The starting design was a helical minibinder of 91 residues, modeled against large ribosomal subunit protein bL9.

Target sequence: MKVVLLKDVAGLGIRGQVVKVAEGYGRNYLIPKGLAEEATPGRIKELARLDQAREERVERLAAQARKVAAGLKGLTVRIPARAGEGGKLFGSVGNKDIAAALAARHNLKIDRKKLELKEPIRSLGKFPVLARLHPGVQVEFEVEVVDNGT

Starting binder: SEELEKAIERAVRILMKVLKENGYKDKTKEEVEKGLRKFLKLNNKEFVKKFVKMIEEKSDEELSKIFEKALAYGIEDGFPLKLRKLIQKVQ

Backbone model:
Amino acid sequence: MKVVLLKDVAGLGIRGQVVKVAEGYGRNYLIPKGLAEEATPGRIKELARLDQAREERVERLAAQARKVAAGLKGLTVRIPARAGEGGKLFGSVGNKDIAAALAARHNLKIDRKKLELKEPIRSLGKFPVLARLHPGVQVEFEVEVVDNGT
Amino acid sequence: SEELEKAIERAVRILMKVLKENGYKDKTKEEVEKGLRKFLKLNNKEFVKKFVKMIEEKSDEELSKIFEKALAYGIEDGFPLKLRKLIQKVQ
Repeated sequence: MKVVLLKDVAGLGIRGQVVKVAEGYGRNYLIPKGLAEEATPGRIKELARLDQAREERVERLAAQARKVAAGLKGLTVRIPARAGEGGKLFGSVGNKDIAAALAARHNLKIDRKKLELKEPIRSLGKFPVLARLHPGVQVEFEVEVVDNGT
Repeated sequence: SEELEKAIERAVRILMKVLKENGYKDKTKEEVEKGLRKFLKLNNKEFVKKFVKMIEEKSDEELSKIFEKALAYGIEDGFPLKLRKLIQKVQ
């Protein structure tokens, strides 16, 4: 009989794999133990449809990430901040502030968790920032922290 | 075999880099190697030969792209199954 594995099974296969097994092994061990379910022709067809939908979704998300990366490439995001003597900020500029500036000034909505900054920015100047938008999709852009003149 | 052990060592090194670059910073080298060996043990000898051939013939950049493509399916849910499909397509 054919079964779909619900868990990794040593010597048999990986979770989600369709495998052919002896009838007794499937019906009396794998299925009752919750390790597999029967892979009827209808179930196999449904799994193929779900797999195709997953492939399409993954590609769509990757394409969206590449479009955002193209928008960030070569961009300098200006962030006004209050600075004191020697160009030191009274506070800091972090991922939250960078994400807010991207949304407000450039209409780029990026999750702040996808922005990589080694430590909060505490001075005026230009700082590289890495966006990890999707597996295999990353881009470096620039943040310029400027004195807000107030 | 020596060829398999060299292939595992190289694959682990590249996969460690891919995982770190994609936000999986908590994975140790030992965990990744153990996971890879388990993955290979769930497959037949012909598949393991394709794995070794892929690792030997492809550049670090090409291997990184293969692992990244599989990682896009989720590290726990889709990664092993997608990686298996990608390795089976290797000529």

The structures were computed, and each verdict on binding is a prediction from the modeled interface, not a measurement.

The binder lay across three parts of the target. At the loop running from target Asp8 to Arg15 and the strand after it, binder Phe39, Leu42 and Pro80 gathered around Ile14, while binder Asp77 paired with Arg15. Along a target helix, binder Tyr73 rested on Arg54, Glu55 and Val58, and binder Lys82 and Lys85 formed salt bridges with Glu55 and Asp51, respectively. At another loop, binder Asn22 and Ala72 met target Pro135, with binder Lys25 reaching target Glu116 nearby. Each mutant was built on, and compared with, the best design up to that point, called the parent sequence.

## Mutant 1: N22R and R84K

In binder helix 1, Asn22 lay against target Pro135 and hydrogen-bonded to the backbone of Gly136. Arg84, in helix 5, leaned on target Gln17. Under N22R and R84K, predicted binding was far worse, and the binder could not be placed reliably. Arginine may be too long to reproduce asparagine's close backbone contact, though the lysine could also have contributed.

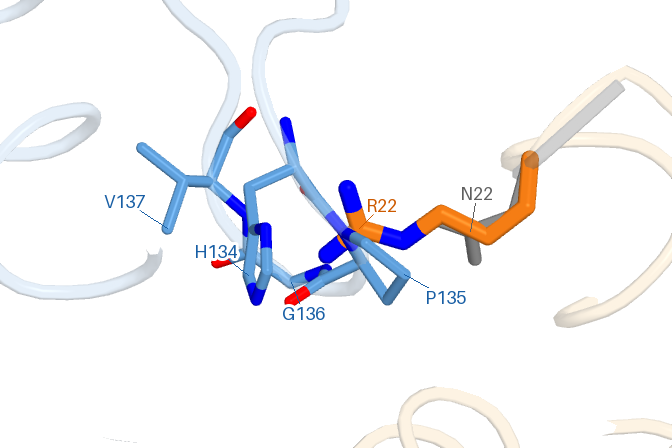
N22R laid onto the parent's pose near target Pro135 and Gly136, with the old side chain gray, the new one orange and target residues blue. Dashes in these pictures mark polar contacts in a single prediction; the text follows the consensus of the predictions, so the two can differ.

## Mutant 2: F39N and L42I

Phe39 and Leu42 of binder helix 2 both covered target Ile14, and the leucine also reached Asp8 and Ala10. The predicted affinity conferred by F39N and L42I trailed far behind that of the parent sequence. No dependable pose emerged. Replacing an aromatic ring with a small amide probably weakened the hydrophobic cluster, and isoleucine's different branching may have added to the damage.

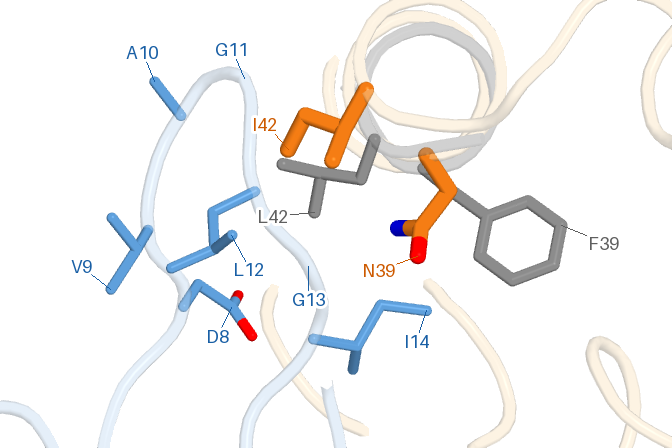
F39N and L42I laid onto the parent's pose, beside the target loop from Asp8 to Ile14.

## Mutant 3: N22D and Y73F

Binder Asn22, the partner of the target's Gly136 backbone, became an acid. Tyr73 in helix 4, which hydrogen-bonded to target Glu55, gave up its hydroxyl. For N22D and Y73F, computed binding was much lower, with the docking left uncertain. Both substitutions remove a side-chain hydrogen-bond donor, so either could plausibly account for the drop.

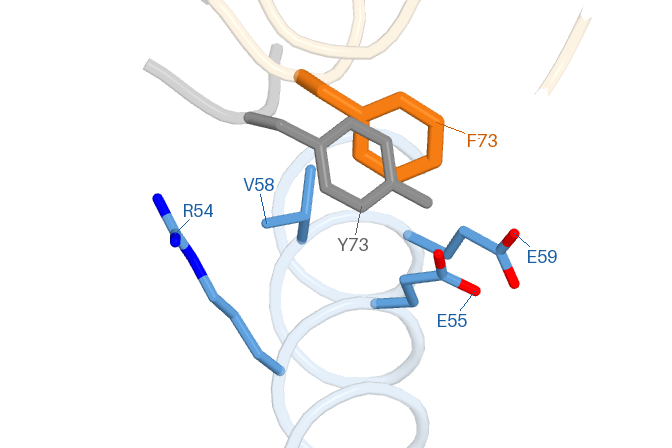
Y73F beside target Arg54, Glu55, Val58 and Glu59.

## Mutant 4: L42A and Y73F

The same change at binder Tyr73, against the target helix, came with a shortening of Leu42, which had touched target Asp8, Ala10 and Ile14. As a result of L42A and Y73F, a great deal of predicted affinity was lost, and there was no trustworthy complex to inspect. Alanine would cover much less of Ile14. Because Y73F again had a companion, the value of the hydroxyl itself remained unclear.

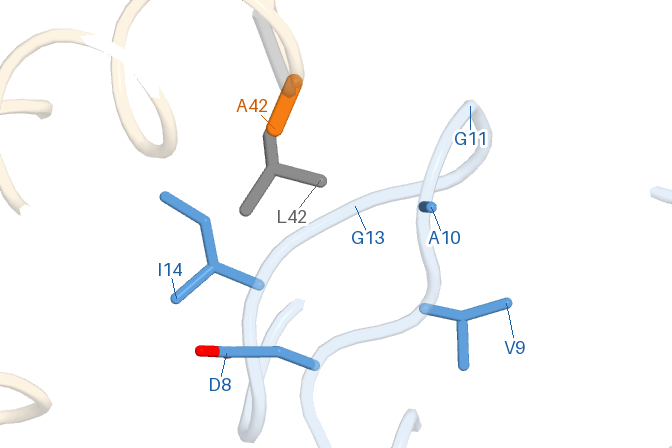
L42A laid onto the parent's pose near target Asp8, Ala10 and Ile14.

## Mutant 5: E68W

Glu68, in binder helix 4, only grazed target Pro135 and Gly136. Under E68W, modeled binding was far worse, and the binder's placement became unreliable. A bulky indole may be unwelcome at this edge, or the acid's charge may matter, but such light contact in the parent did not explain so large an effect.

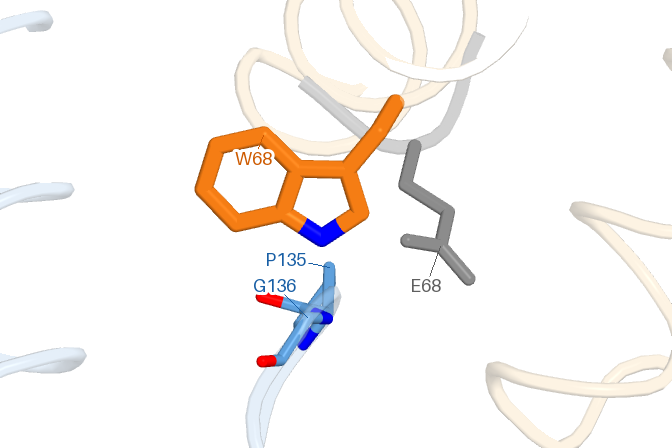
E68W next to target Pro135 and Gly136.

## Mutant 6: Y73W and R84Y

Binder Tyr73 lay across target Arg54, Glu55 and Val58, and binder Arg84 against target Gln17. The predicted affinity conferred by Y73W and R84Y exceeded that of the starting design, and this mutant became the parent sequence.

Trp73 retained the backbone hydrogen bond to Arg54 and a hydrogen bond to Glu55, while its packing shifted to Asp51 and Arg54. Tyr84 both rested on Gln17 and hydrogen-bonded to it. Elsewhere, binder Leu42 gained a main-chain hydrogen bond with target Leu12, and binder Pro80 eased off Ile14. An indole offers a broad face and a donor, which should suit a helix bearing long, charged side chains, but the credit could not be divided between the substitutions.

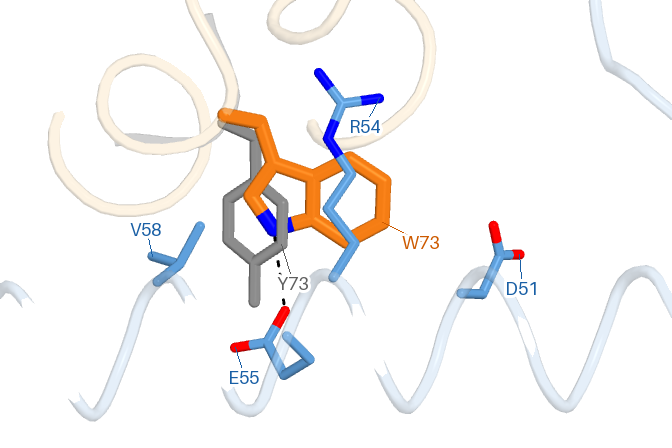
Y73W against target Asp51, Arg54, Glu55 and Val58.

## Mutant 7: E68R and A72V

In the new parent, binder Glu68 touched target Gly136, and Ala72, a turn farther along helix 4, sat on target Pro135. For E68R and A72V, predicted binding was much lower, and no convincing pose was found. The charge reversal may have been responsible, or valine, which is branched and less comfortable in a helix, may have crowded the proline.

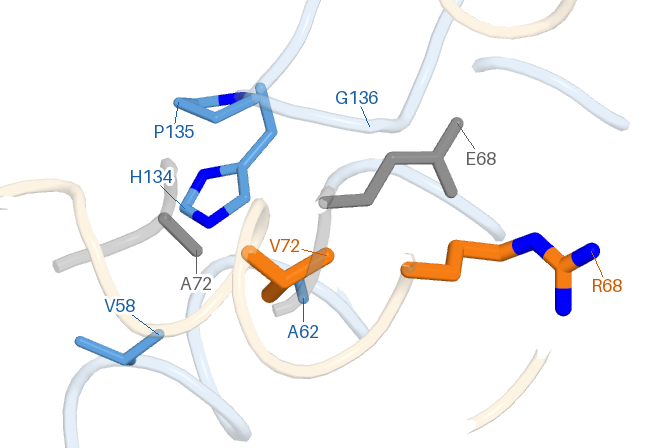
E68R and A72V near target Val58, Ala62, Pro135 and Gly136.

## Mutant 8: N43Q

Asn43, in the binder loop after helix 2, was only just within reach of target Ile14 and Gln17. As a result of N43Q, predicted affinity was gained, and the substitution was carried forward. Gln43 hydrogen-bonded to Gln17, suggesting that the extra methylene brought its amide into range. Binder Leu81 also settled against Gln17, while binder Tyr84 gave up its hydrogen bond to that residue.

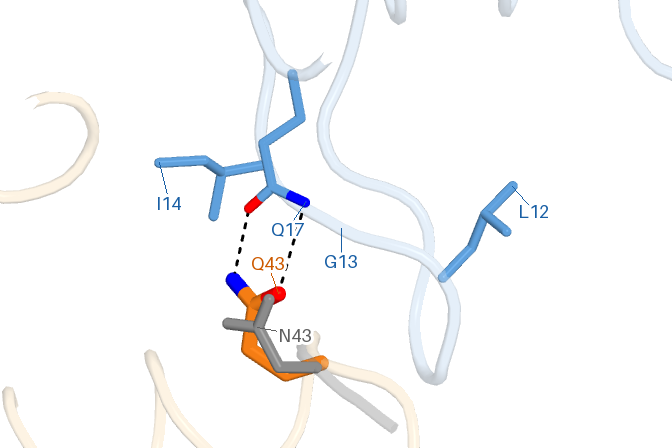
N43Q beside target Leu12, Gly13, Ile14 and Gln17.

## Mutant 9: E68W

Tryptophan replaced binder Glu68 again, now in the parent carrying Gln43, Trp73 and Tyr84, where the acid merely brushed target Pro135 and Gly136. Under E68W, predicted binding was far worse. This time the indole could be seen lying against those residues, and binder Asn44 gained a main-chain hydrogen bond with target Gly11. The added contacts did not explain the loss, which hints that the glutamate contributed something other than packing.

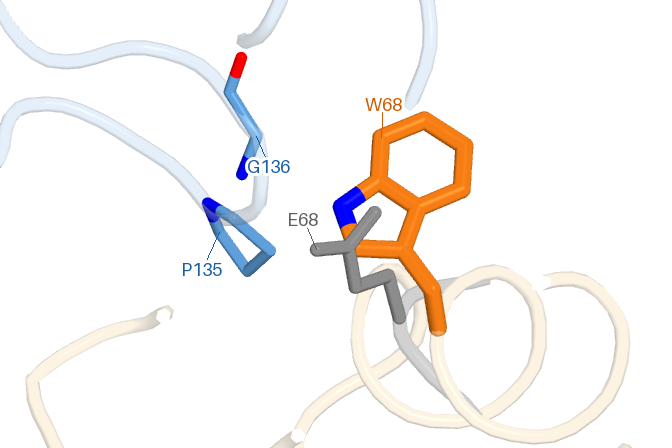
E68W with target Pro135 and Gly136.

## Mutant 10: P80R and L81F

In binder helix 5, Pro80 scarcely reached target Ile14, while Leu81 lay over Ile14, Gly16 and Gln17. The computed affinity conferred by P80R and L81F exceeded that of the parent sequence, and both were kept.

Arg80 formed a salt bridge with target Asp8 and lay against Ile14. Phe81 spanned Ile14, Gly16 and Asp51, and binder Trp73 extended its packing to target Glu55 and Val58. Arginine seems well matched to a hydrophobic residue beside an acid, having an aliphatic stem and a charged tip. The phenyl ring may have helped by bridging to the target helix, although neither substitution was tested alone.

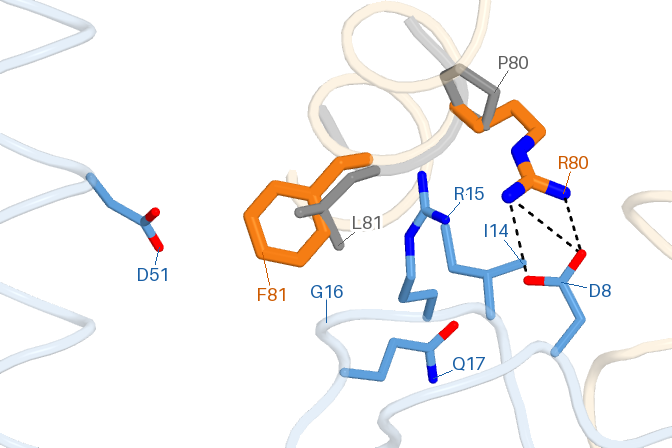
P80R and L81F among target Asp8, Ile14, Gly16, Gln17 and Asp51.

## Mutant 11: K20L

Lys20, in binder helix 1, made only glancing contact with target Arg132. For K20L, predicted binding held about steady, and the parent sequence was retained. Leucine was equally marginal to the interface, so the side chain here probably had little bearing on recognition.

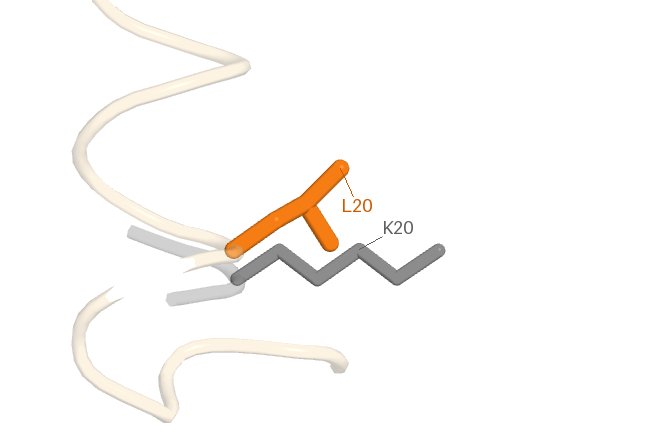
K20L, with no target residue close enough to be drawn.

## Mutant 12: E68R and F81I

Binder Glu68 rested on target Gly136, and binder Phe81 on target Ile14, Gly16 and Asp51. As a result of E68R and F81I, modeled affinity was lost. Arg68 only skimmed Pro135 and Gly136. Ile81 touched Ile14, Gly16 and Gln17, much as leucine had, without reaching Asp51, and binder Trp73 came away from target Val58. This fits a role for the ring at position 81, though removing Glu68 could also account for the decline.

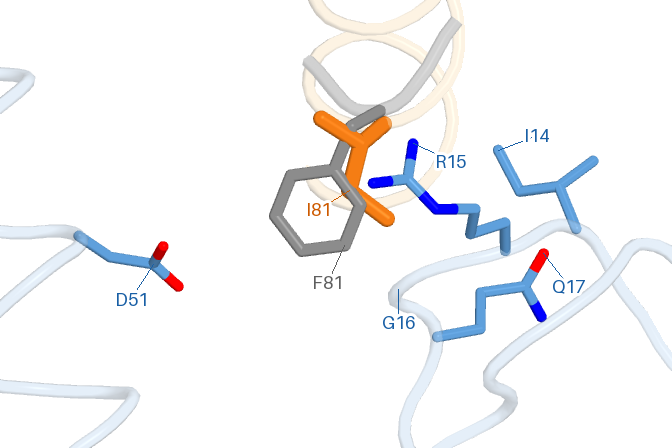
F81I near target Ile14, Gly16, Gln17 and Asp51.

## Mutant 13: W73N and K82N

Binder Trp73 covered target Asp51, Arg54, Glu55 and Val58, and binder Lys82 paired with Glu55. Under W73N and K82N, binding was predicted to be far worse.

Asn73 offered just a hydrogen bond to Arg54, which Asn82 hardly reached. Binder Ala72 shifted from target Pro135 to Val58, and Phe81 lost contact with target Asp51. A new salt bridge from binder Lys89 to Glu55 evidently did not compensate. The small amides most likely left too little surface against the target helix.

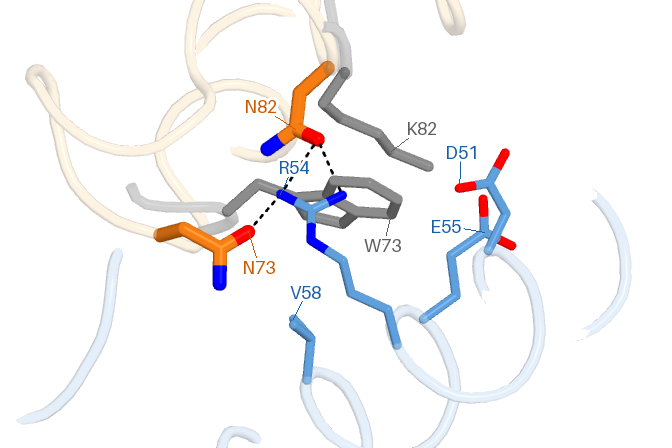
W73N and K82N facing target Asp51, Arg54, Glu55 and Val58.

## Mutant 14: D77Q

Asp77, in binder helix 5, formed a salt bridge with target Arg15. The predicted affinity conferred by D77Q roughly equaled that of the parent sequence, which stayed unchanged. Gln77 lay along Arg15 and hydrogen-bonded to its backbone, apparently a fair exchange for the charge pair.

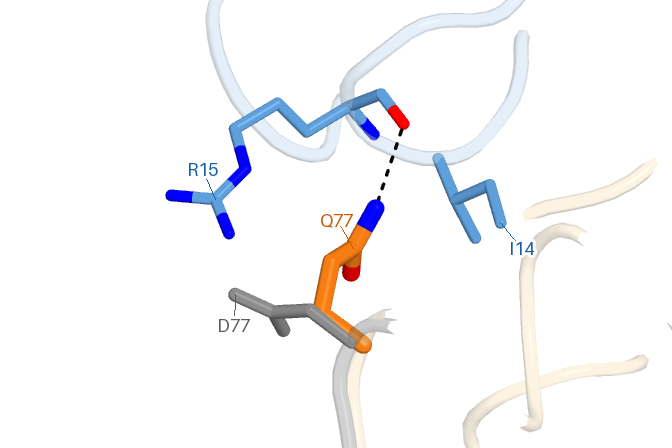
D77Q beside target Ile14 and Arg15.

## Mutant 15: Q43E and L71V

Binder Gln43 hydrogen-bonded to target Gln17, and Leu71 of helix 4 leaned on target Pro135. For Q43E and L71V, computed binding was lower. Glu43 and Val71 preserved those interactions, so the contacts gave no clear reason. The cost of partly burying a charge, or valine's smaller size and poorer helix propensity, might lie behind it.

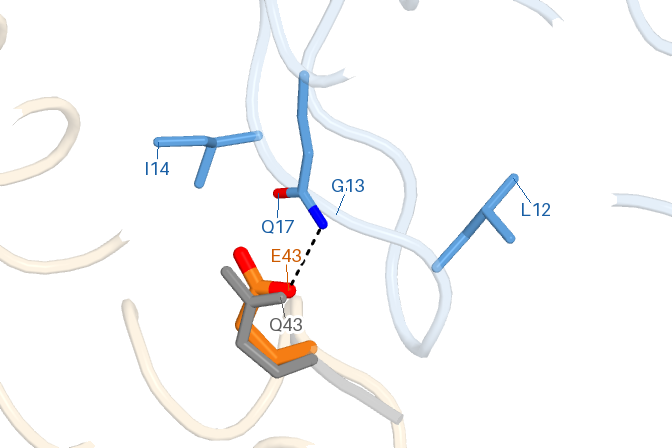
Q43E near target Leu12, Gly13, Ile14 and Gln17.

## Mutant 16: E68A and R80E

Binder Glu68 touched target Gly136, while binder Arg80 paired with target Asp8 and covered Ile14. As a result of E68A and R80E, predicted affinity was lost. Both new side chains made only faint contact, and the bridge to Asp8 disappeared. Binder Asp77 picked up a salt bridge and a backbone hydrogen bond with target Arg54, and binder Lys25 no longer sat close to the like charge of target Arg132, but these changes did not suffice. An acid facing Asp8 is a plausible cause, with the share due to E68A unresolved.

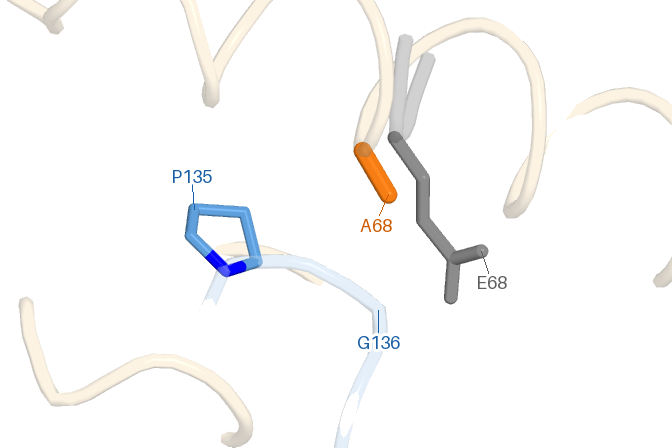
E68A beside target Pro135 and Gly136.

## Mutant 17: N22Q and W73Y

Binder Asn22, which sat on target Pro135 and hydrogen-bonded to Gln138 and the Gly136 backbone, was lengthened. Trp73, against the target helix, reverted to tyrosine. Under N22Q and W73Y, modeled binding was worse.

Gln22 stayed on Pro135 without the hydrogen bonds. Tyr73 covered Arg54, Glu55 and Val58 but missed Asp51 and lacked the hydrogen bonds that Trp73 had made, and binder Glu68 slipped off Gly136. Exact geometry seems to matter at one or both positions, since these were conservative changes.

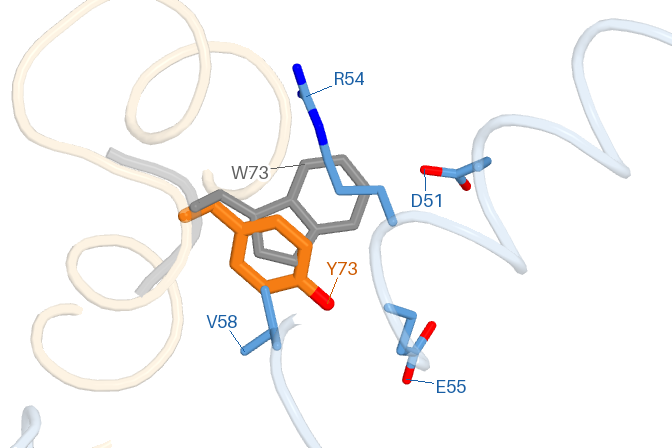
W73Y against target Asp51, Arg54, Glu55 and Val58.

## Mutant 18: A72Y

Binder Ala72 was tucked against target Pro135. The predicted affinity conferred by A72Y trailed that of the parent sequence. Tyr72 spread across target Val58, Ala62, Pro135 and Gly136, while binder Glu68 lost its contact with Gly136. The ring may have acted as a wedge where a small residue allowed close approach, which would also fit the earlier mutant containing A72V.

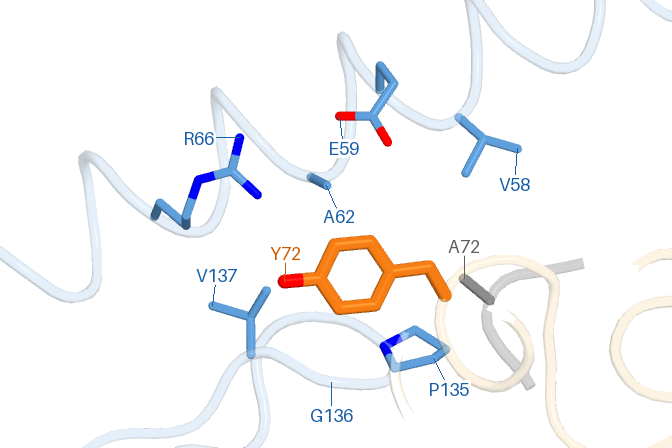
A72Y among target Val58, Ala62, Arg66, Pro135 and Gly136.

## The best design and what bL9 favors

The best design was mutant 10, carrying N43Q, Y73W, P80R, L81F and R84Y. Its predicted binding was far better than that of the starting design, and its interface was modeled with confidence.

Final binder: SEELEKAIERAVRILMKVLKENGYKDKTKEEVEKGLRKFLKLQNKEFVKKFVKMIEEKSDEELSKIFEKALAWGIEDGFRFKLYKLIQKVQ

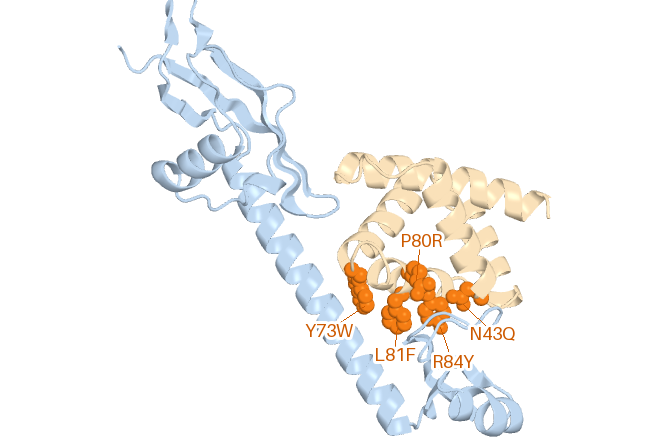
The whole final complex, with the target pale blue, the binder pale orange and side chains that differ from the start as orange spheres.

Around target Ile14, the predictions favor hydrophobic cover from binder Phe39, Leu42 and Phe81, with the main chain at binder positions 41 and 42 hydrogen-bonding to the target loop. They favor polar partners at the rim of that cluster: an arginine at position 80 for target Asp8, and a glutamine at 43 long enough to reach target Gln17, with Tyr84 packed alongside. Of the retained substitutions, only N43Q was shown to help on its own.

On the target helix, the favored arrangement is a large aromatic with a donor, tryptophan, at binder position 73, supported by lysines at 82 and 85 opposite the target's acids. Near target Pro135, the predictions favor keeping the binder's short amide at 22, leucine at 71, alanine at 72 and glutamate at 68. Positions 20 and 77 each tolerated a neutral replacement.

The clearest things to avoid are tryptophan at 68 and tyrosine at 72, which could add contacts while lowering predicted affinity. The paired substitutions also argue, less directly, against shrinking the side chains at 39, 42 or 73 and against placing an acid opposite target Asp8.